The starting design is an antibody Fv that sits with its third heavy-chain loop across the strands of its target, a nucleotide modification associated domain-containing protein from Halobacteria. Neighbouring loops of the heavy chain (HC) and light chain (LC) add contacts around it.

Target sequence: MDDGVTELEQRSRIYQDETIARIRVLEVPSSETYPRGVKYAFHYGVRGAPNPIIRFDNHHGPDELHLETETFELNRPALTTLRNAWIAALPAAKRSDWR

Starting design: VH: QVQLVQSGAEVKKPGSSVKVSCKASGYNFTNDYISWVRQAPGQGLEWMGRIYPKYGKTNYAQKFQGRVTITADKSTSTAYMELSSLRSEDTAVYYCARRDYQSLDDDTLGYWGQGTTVTVSS VL: QSVLTQPPSASGTPGQRVTISCSGSSSNIGNSNINWYQQLPGTAPKLLIYDNELRPRGVPDRFSGSKSGTSASLAISGLQSEDEADYYCAAFDEGSGIRVFGGGIKLTVL

Backbone model:
């Protein structure tokens, strides 16, 4: 694309239990930071909390899983794999909102 | 509770350097960006740059490229911003800020330090 | 320059609704989320609205954000004297590869 960024998906849901679930996927110019041309975040957590319950992102380059205060580097996961893993980690009553 | 506590006010002469610290607590320091934003008297906010402490990766606004150095010390959970070749126009309040995980963007600044006043005068 | 443009000032009276604007381009507001910051006199900025329309915990629902095309708006209903502050929009700008702030708008409550 001419300016190089296309928003492929952005969705958010705030739940009555004061949790928030969010997805954003961008197509970006390929670079050293984003060699696959994709920037993403899949987030679930308590509103106002300093750490997520669970989040997948590659905002700083490496593909990462954030579990509470812990961060794990992932080995080039496919986006569909990330989405499915993130959905499976949601509380059961919330999963159908994101399928 | 996330806290960002900055070092005290500085008075500097033109041509010198200043190094402002930002000590983080209440979260794993390596988990997210720390950004630096300044505000000259009576002026707006100006983004200077950021660091991802886990990898030491930095991004700088072009205006400050070559004069600003942002670093992080993981062992003390402290970020630093050093600005060299100071001029009177660098008189400002300098803030550190941490990204808000609830945002989908990597540069939404949800937690702010109290600010550090740097005065450059001869 | 990929700079977000805000009017320098706005005013309103208590109880009224005020809308604060922010204009950008396809390289920033058009392709990225916009955030709003409130800065009360003598204090650090505070995140008021993120990702176009979402409120952090503790921000009253009389603050609302919206985005259309390359423009964004912050609306304040039921204006109160404590809303007197500077308001900044902010977005990632693809052209410069960094976050940019609008010039800020001083809201006066008369």
């Amino acid at each position: 694309m001419d300016d190089g960024v296309t928003e492929l998906e952005q969705r958010s849901r705030i739940y009555q239990d004061e949790t928030i679930a969010r997805i954003r996927v961008l197509e970006v110019p390929s670079s050293e930071t984003y060699p696959r041309g994709v920037k993403y975040a899949f987030h679930y957590g308590v509103r106002g909390a300093p750490n997520p319950i669970i989040r997948f992102d590659n905002h700083h380059g490496p593909d990462e899983l954030h579990l509470e205060t812990e961060t794990f580097e992932l080995n080039r996961p496919a986006l569909t794999t990330l989405r499915n893993a993130w959905i499976a980690a949601l509380p059961a009553a919330k999963r159908s909102d994101w399928r | 509770q996330v806290q960002l506590v900055q070092s005290g006010a500085e008075v500097k002469k033109p041509g010198s350097s200043v190094k402002v610290s930002c000590k983080a607590s209440g979260y794993n320091f390596t988990n997210d960006y720390i950004s630096w934003v300044r505000q000259a008297p009576g002026q707006g906010l100006e983004w200077m740059g950021r660091i991802y402490p886990k990898y030491g990766k930095t991004n700088y606004a072009q205006k400050f490229q070559g004069r600003v150095t942002i670093t992080a010390d993981k062992s003390t959970s402290t970020a630093y911003m050093e600005l060299s070749s100071l001029r009177s126009e660098d008189t400002a309040v300098y803030y550190c800020a941490r990204r808000d995980y609830q945002s989908l963007d990597d540069d939404t600044l949800g937690y702010w330090g109290q600010g550090t006043t740097v005065t450059v005068s001869s | 320059q990929s700079v977000l443009t805000q009017p320098p000032s706005a005013s309103g009276t208590p109880g009224q609704r005020v809308t604060i604007s922010c204009s950008g381009s396809s390289s920033n507001i058009g392709n990225s989320n916009i955030n709003w910051y409130q800065q009360l006199p003598g204090t650090a900025p505070k995140l008021l609205i993120y990702d176009n329309e979402l409120r952090p915990r503790g921000v009253p629902d009389r603050f609302s954000g919206s985005k259309s095309g390359t423009s964004a708006s912050l609306a304040i209903s039921g204006l109160q004297s404590e809303d007197e502050a500077d308001y900044y929009c902010a977005a990632f700008d693809e052209g410069s590869g960094i976050r940019v702030f609008g010039g800020g708008i001083k809201l006066t409550v008369l």

Every structure and binding effect here comes from computation, not measurement. Numbering is sequential along each chain; binder residues are marked HC or LC, and unmarked residues belong to the target. Each step is compared with the parent sequence, the best design so far, and only improvements carry forward.

What follows from D to Y at HC position 106, S to G at LC position 26 and R to G at LC position 57? The aspartate forms a salt bridge with K39 and rests on H59, the serine grazes D3, and the arginine hydrogen-bonds to the R47 backbone.

The variant is a poorer predicted binder and cannot be placed reliably on the target. Losing the charge pair is a plausible cause, but the replacements cannot be judged separately.

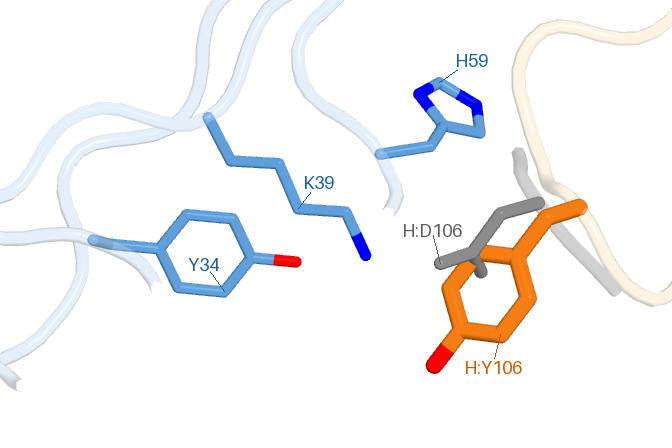
D to Y at HC position 106, with the old side chain gray, the new one orange and target Y34, K39 and H59 blue. Throughout, dashed lines are the polar contacts of just the one model drawn; the text follows the consensus of the predictions, so the two can differ.

How does Y to W at HC position 101 fare? The tyrosine lies against N51, P52, R55 and H66, while its backbone hydrogen-bonds to H43 and R55.

This design is expected to be a stronger binder and becomes the parent sequence. Tryptophan keeps N51 and P52, reaches I20, Y44 and G45, and bonds to the A49 backbone. The added nonpolar contact probably outweighs the hydrogen bonds lost elsewhere.

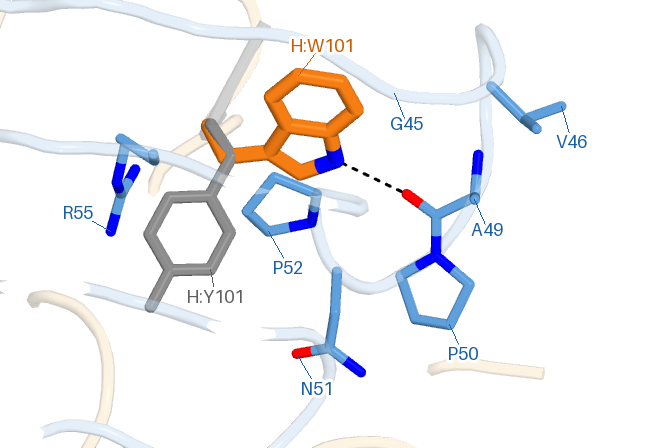
Y to W at HC position 101, beside target G45, A49, N51 and P52.

What about N to S at HC position 28 with D to T at HC position 32? The asparagine bonds to the T69 backbone, and the aspartate forms a salt bridge with R55.

A weaker binder is expected. Serine preserves the T69 bond, but threonine finds no lasting partner, so the lost salt bridge is the likelier cost.

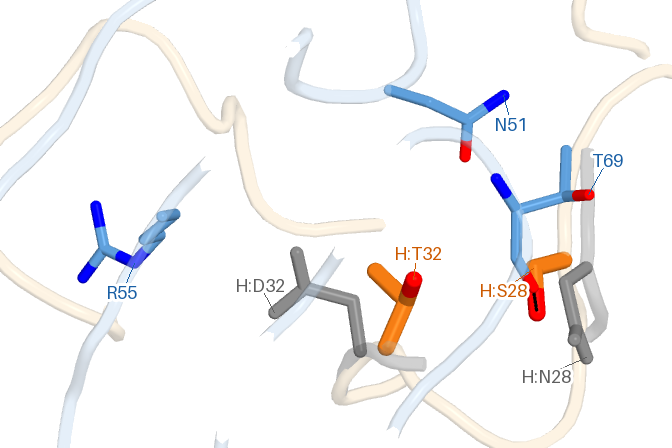
N to S at HC position 28 and D to T at HC position 32, near target N51, R55 and T69.

What happens with W to Y at HC position 101 and Q to W at HC position 102? The existing tryptophan touches I20, Y44, G45, N51 and P52, while the glutamine meets R47 and bonds to the G48 backbone.

The pair gives a poorer predicted binder. Tyrosine gives up I20, Y44 and G45, and the new tryptophan leans on G48 without bonding to it. Either loss could matter.

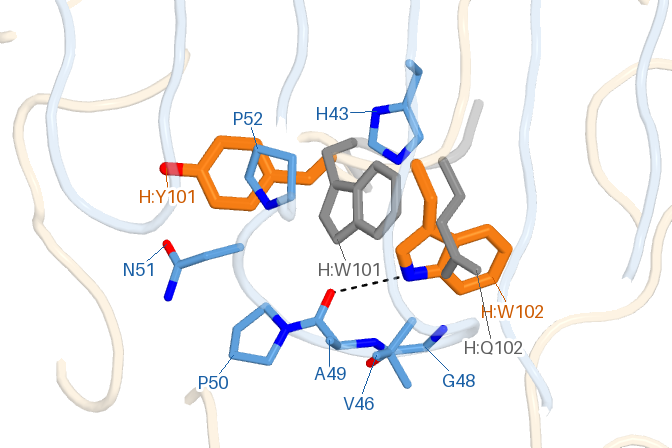
W to Y at HC position 101 and Q to W at HC position 102, by target H43, G48 and P52.

Does K to R at HC position 54 matter? The lysine only brushes E64 and T71.

It yields a better predicted binder and is kept. Arginine lies against T71 and hydrogen-bonds to it, suggesting that its longer, branched tip reaches a partner that lysine cannot hold, with no change in charge.

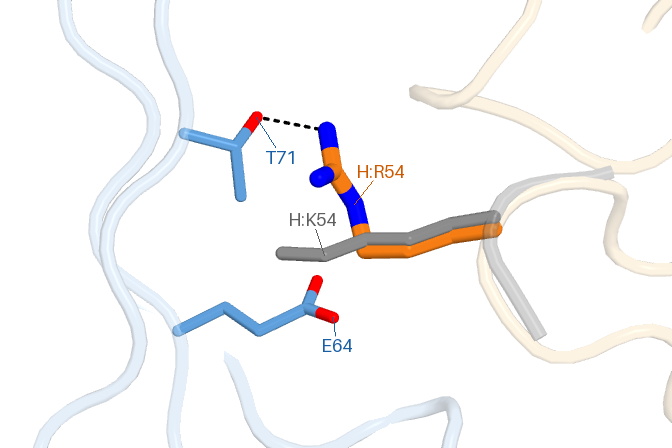
K to R at HC position 54, next to target E64 and T71.

How do Y to L at HC position 27, R to Y at HC position 54 and L to V at HC position 104 work together? The original tyrosine skims P50 and N51, the arginine bonds to T71, and the original leucine contacts Q10, R22 and R24.

They are expected to make a weaker binder. HC L27 stays marginal, HC Y54 touches T71 without a hydrogen bond, and the shorter HC V104 misses Q10. The last two losses may both contribute.

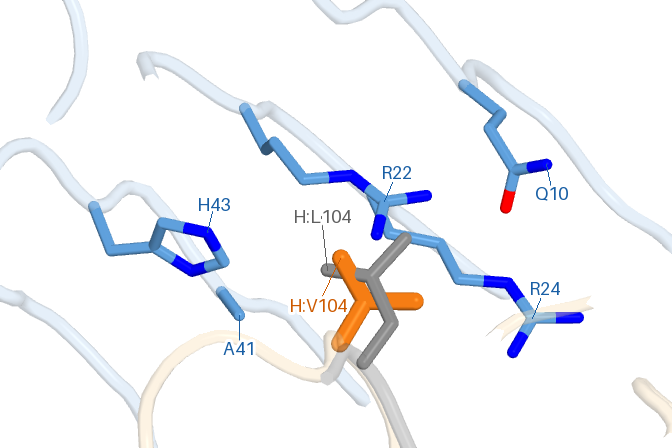
L to V at HC position 104, among target Q10, R22 and R24.

What comes of W to Y at HC position 101 with R to K at LC position 55? The tryptophan now covers I20, H43 through V46, N51 and P52; the arginine bonds to R47 through its own backbone.

The result is a poorer predicted binder. Lysine keeps that backbone bond, whereas tyrosine's packing shrinks to P50 through P52, making the HC replacement the more likely cause.

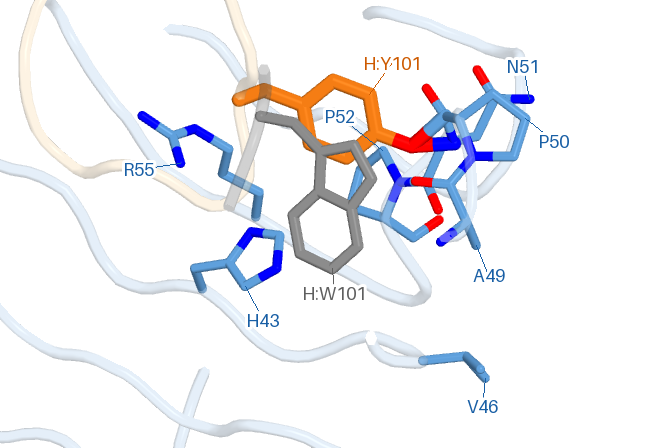
W to Y at HC position 101, near target H43, V46, P50 and P52.

What is the effect of N to K at HC position 31 and S to L at HC position 103? The asparagine touches H66 and bonds to T71, and the serine lightly meets R22 and H43.

This is expected to be a far weaker binder, and no dependable bound arrangement emerges. Both new side chains are larger, so crowding is possible, though there are no contacts to confirm it.

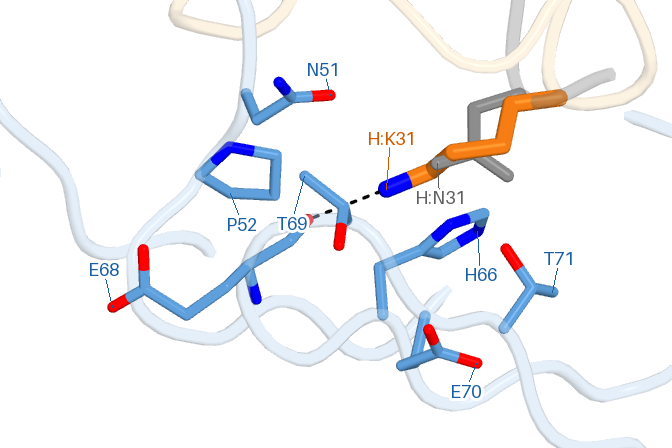
N to K at HC position 31, beside target H66, T69 and T71.

Where does Q to E at HC position 102 lead? The glutamine rests on R47 and bonds to the G48 backbone, with its own backbone bonded to R22.

Predicted binding is about the same, so the parent sequence stays. Glutamate keeps these contacts and adds I20, as HC W101 loses some packing. The similar shapes of the two side chains may explain the tolerance.

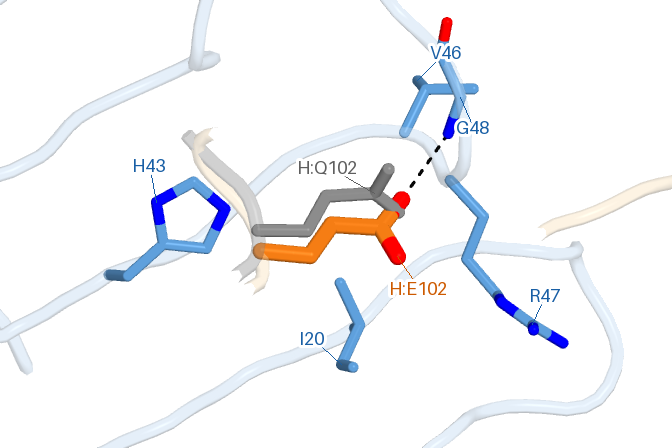
Q to E at HC position 102, with target I20, R47 and G48.

How does the design respond to N to H at HC position 31 and Y to M at HC position 55? The asparagine contacts H66 and T71, while the tyrosine lies on P62 and bonds to E64.

It becomes a poorer predicted binder. Histidine bonds to T69 and T71, but HC R54 loses its T71 bond, and methionine keeps P62 without the bond to E64. Those losses may outweigh the gains.

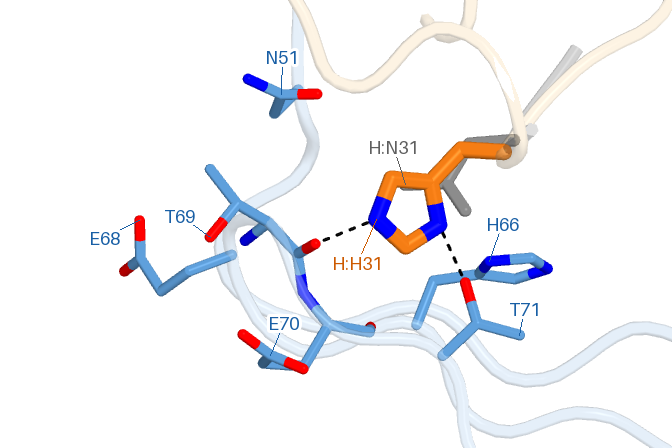
N to H at HC position 31, near target T69, E70 and T71.

What does E to D at LC position 94 do? In this parent sequence the glutamate has no stable target partner.

Expected binding is essentially unchanged, and the replacement is not kept. Aspartate merely grazes M1 and D2, so little seems to be at stake.

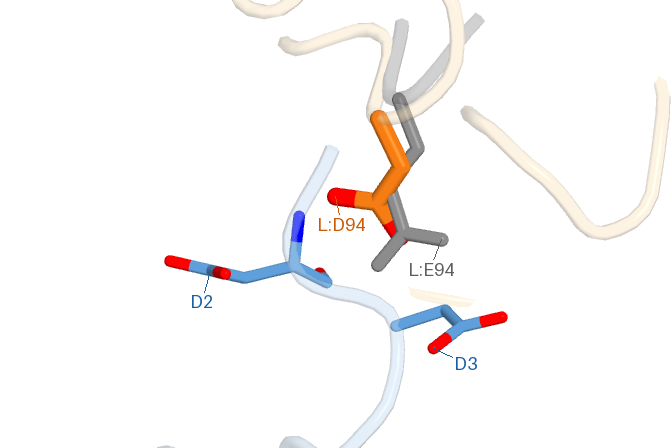
E to D at LC position 94, by target D2 and D3.

And W to S at HC position 101? The tryptophan spreads across I20, H43 through V46, N51 and P52, and bonds to the A49 backbone.

The serine variant is expected to be a weaker binder. It bonds to A49 and, through its backbone, to H43 and R55, but packs only against N51. Hydrogen bonds apparently do not make up for nonpolar contact here.

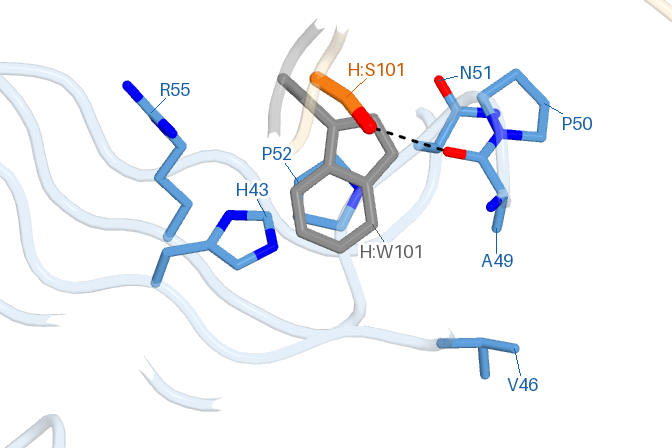
W to S at HC position 101, among target H43, A49, N51 and R55.

What if Q to E at HC position 102 comes with G to E at LC position 97? The glutamine contacts R22, R47 and G48, while the glycine holds nothing on the target.

Together they give a better predicted binder, and both carry forward. HC E102 touches I20, LC E97 just reaches T33 and Y34, and HC W101 shifts toward R55. Since the HC replacement alone is neutral, the gain seems to need the LC one, although its faint contacts do not explain why.

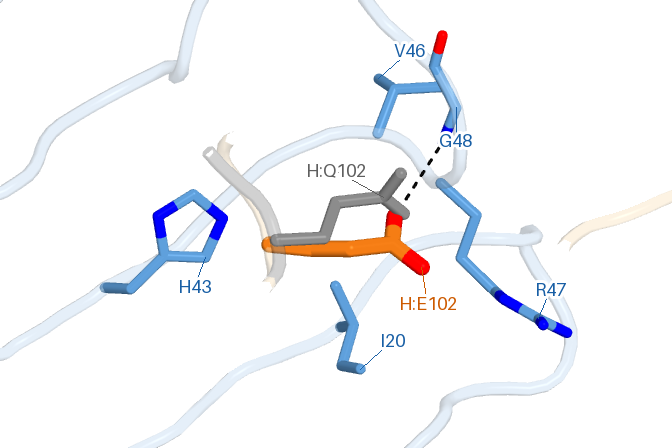
Q to E at HC position 102, beside target I20, H43 and G48.

How do W to R at HC position 101 and E to K at LC position 97 turn out? The tryptophan now lies on N51, P52, R55 and H66, and the glutamate skims T33 and Y34.

The prediction is a weaker binder. Arginine bonds to H66 but brings its positive charge close to R55, and lysine makes no persistent contact. Repulsion may contribute, as may a lost salt bridge between LC E94 and K39.

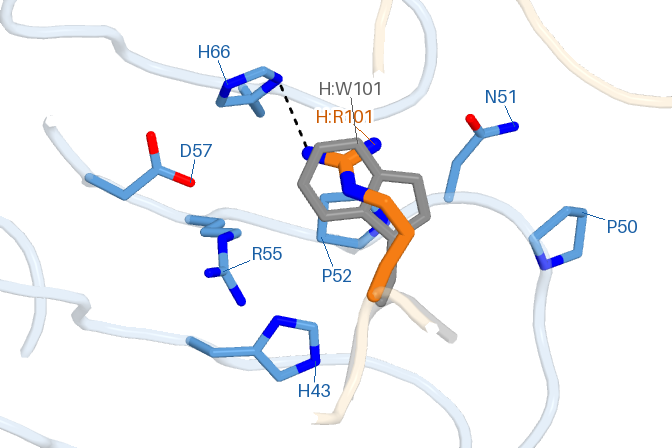
W to R at HC position 101, near target H43, R55 and H66.

What results from Y to D at HC position 33 with W to V at HC position 101? The tyrosine rests on H60 and bonds to the H59 backbone; the tryptophan contacts P50 through P52, R55 and H66.

This step produces a better predicted binder and a new parent sequence. Aspartate hydrogen-bonds to H60, valine fits against P50 through P52, and HC Y55 regains a bond to E64. A compact nonpolar side chain thus appears sufficient at HC position 101 in this setting, though neither replacement can take sole credit.

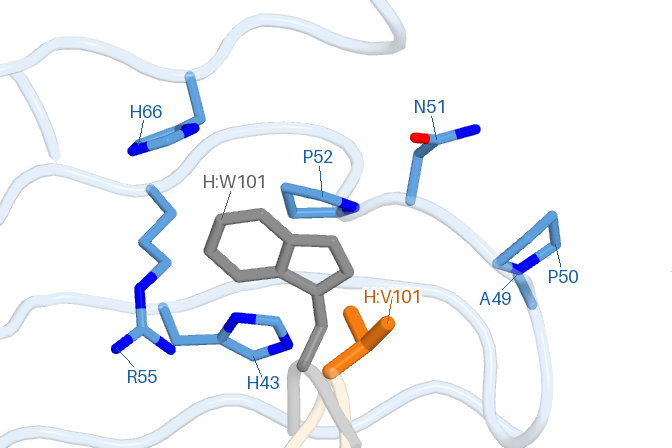
W to V at HC position 101, with target P50, N51 and P52.

What about D to G at HC position 107, E to D at LC position 94 and R to G at LC position 99? Only the glutamate has steady target contacts, now touching V5 and L26 and forming salt bridges with R24 and K39.

The combination is expected to be a stronger binder and is adopted. LC D94 keeps those contacts and also packs against K39, while LC E97 gains a bond to T33. Neither glycine engages the target; they may let the loops settle differently, but the cause is not isolated.

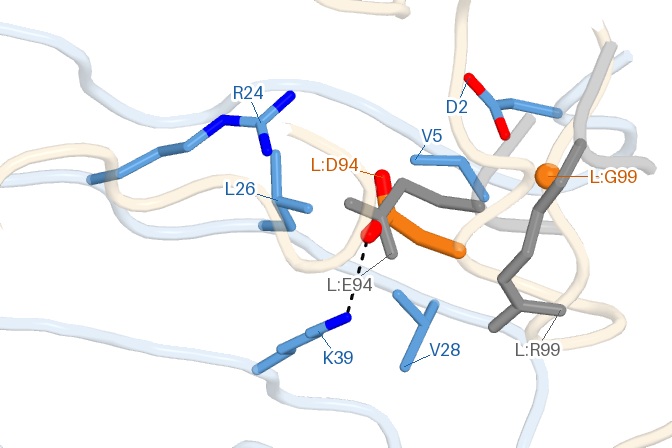
E to D at LC position 94 and R to G at LC position 99, with target V5, R24, L26 and K39.

Does R to P at HC position 99 change anything? The arginine sits near the similarly charged R55.

Predicted binding stays about level, and the parent sequence stands. Proline has no regular target contact, and any relief from repulsion may be offset as HC E102 and LC R57 lose packing against R47.

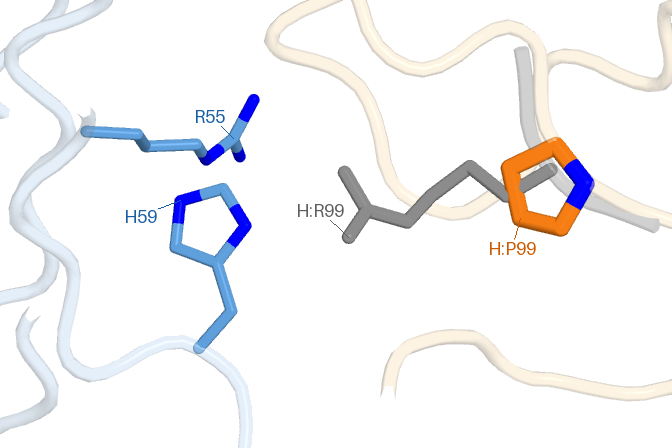
R to P at HC position 99, beside target R55 and H59.

The best design overall carries HC D33, HC R54, HC V101, HC E102, HC G107, LC D94, LC E97 and LC G99. It is a far better predicted binder than the start, with a confidently modelled interface.

Final design: VH: QVQLVQSGAEVKKPGSSVKVSCKASGYNFTNDDISWVRQAPGQGLEWMGRIYPRYGKTNYAQKFQGRVTITADKSTSTAYMELSSLRSEDTAVYYCARRDVESLDDGTLGYWGQGTTVTVSS VL: QSVLTQPPSASGTPGQRVTISCSGSSSNIGNSNINWYQQLPGTAPKLLIYDNELRPRGVPDRFSGSKSGTSASLAISGLQSEDEADYYCAAFDDGSEIGVFGGGIKLTVL

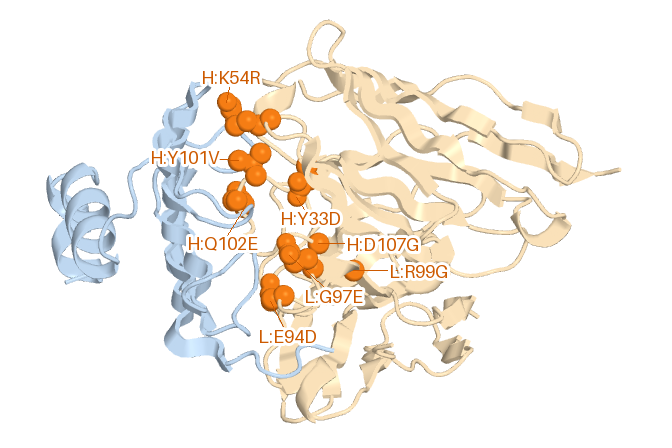
The whole final complex, with the target pale blue, the binder pale orange and side chains that differ from the start as orange spheres.

The predictions favor acidic side chains facing the target's basic residues: LC D94 at R24 and K39, HC D106 at K39, LC D51 at R22 and HC E102 at R47. They also favor hydrogen-bonding partners for H60, E64 and T71, supplied by HC D33, HC Y52, HC Y55, HC N31 and HC R54, the last supported by a single replacement. Nonpolar contact suits HC position 101, whether from tryptophan or from valine alongside HC D33, while HC L104 lies along R22 through R24.

They disfavor serine at HC position 101. With less certainty, because those replacements come in groups, they also argue against adding positive charge beside R55, enlarging HC positions 31 and 103 together, and removing the aspartates at HC positions 32 and 106.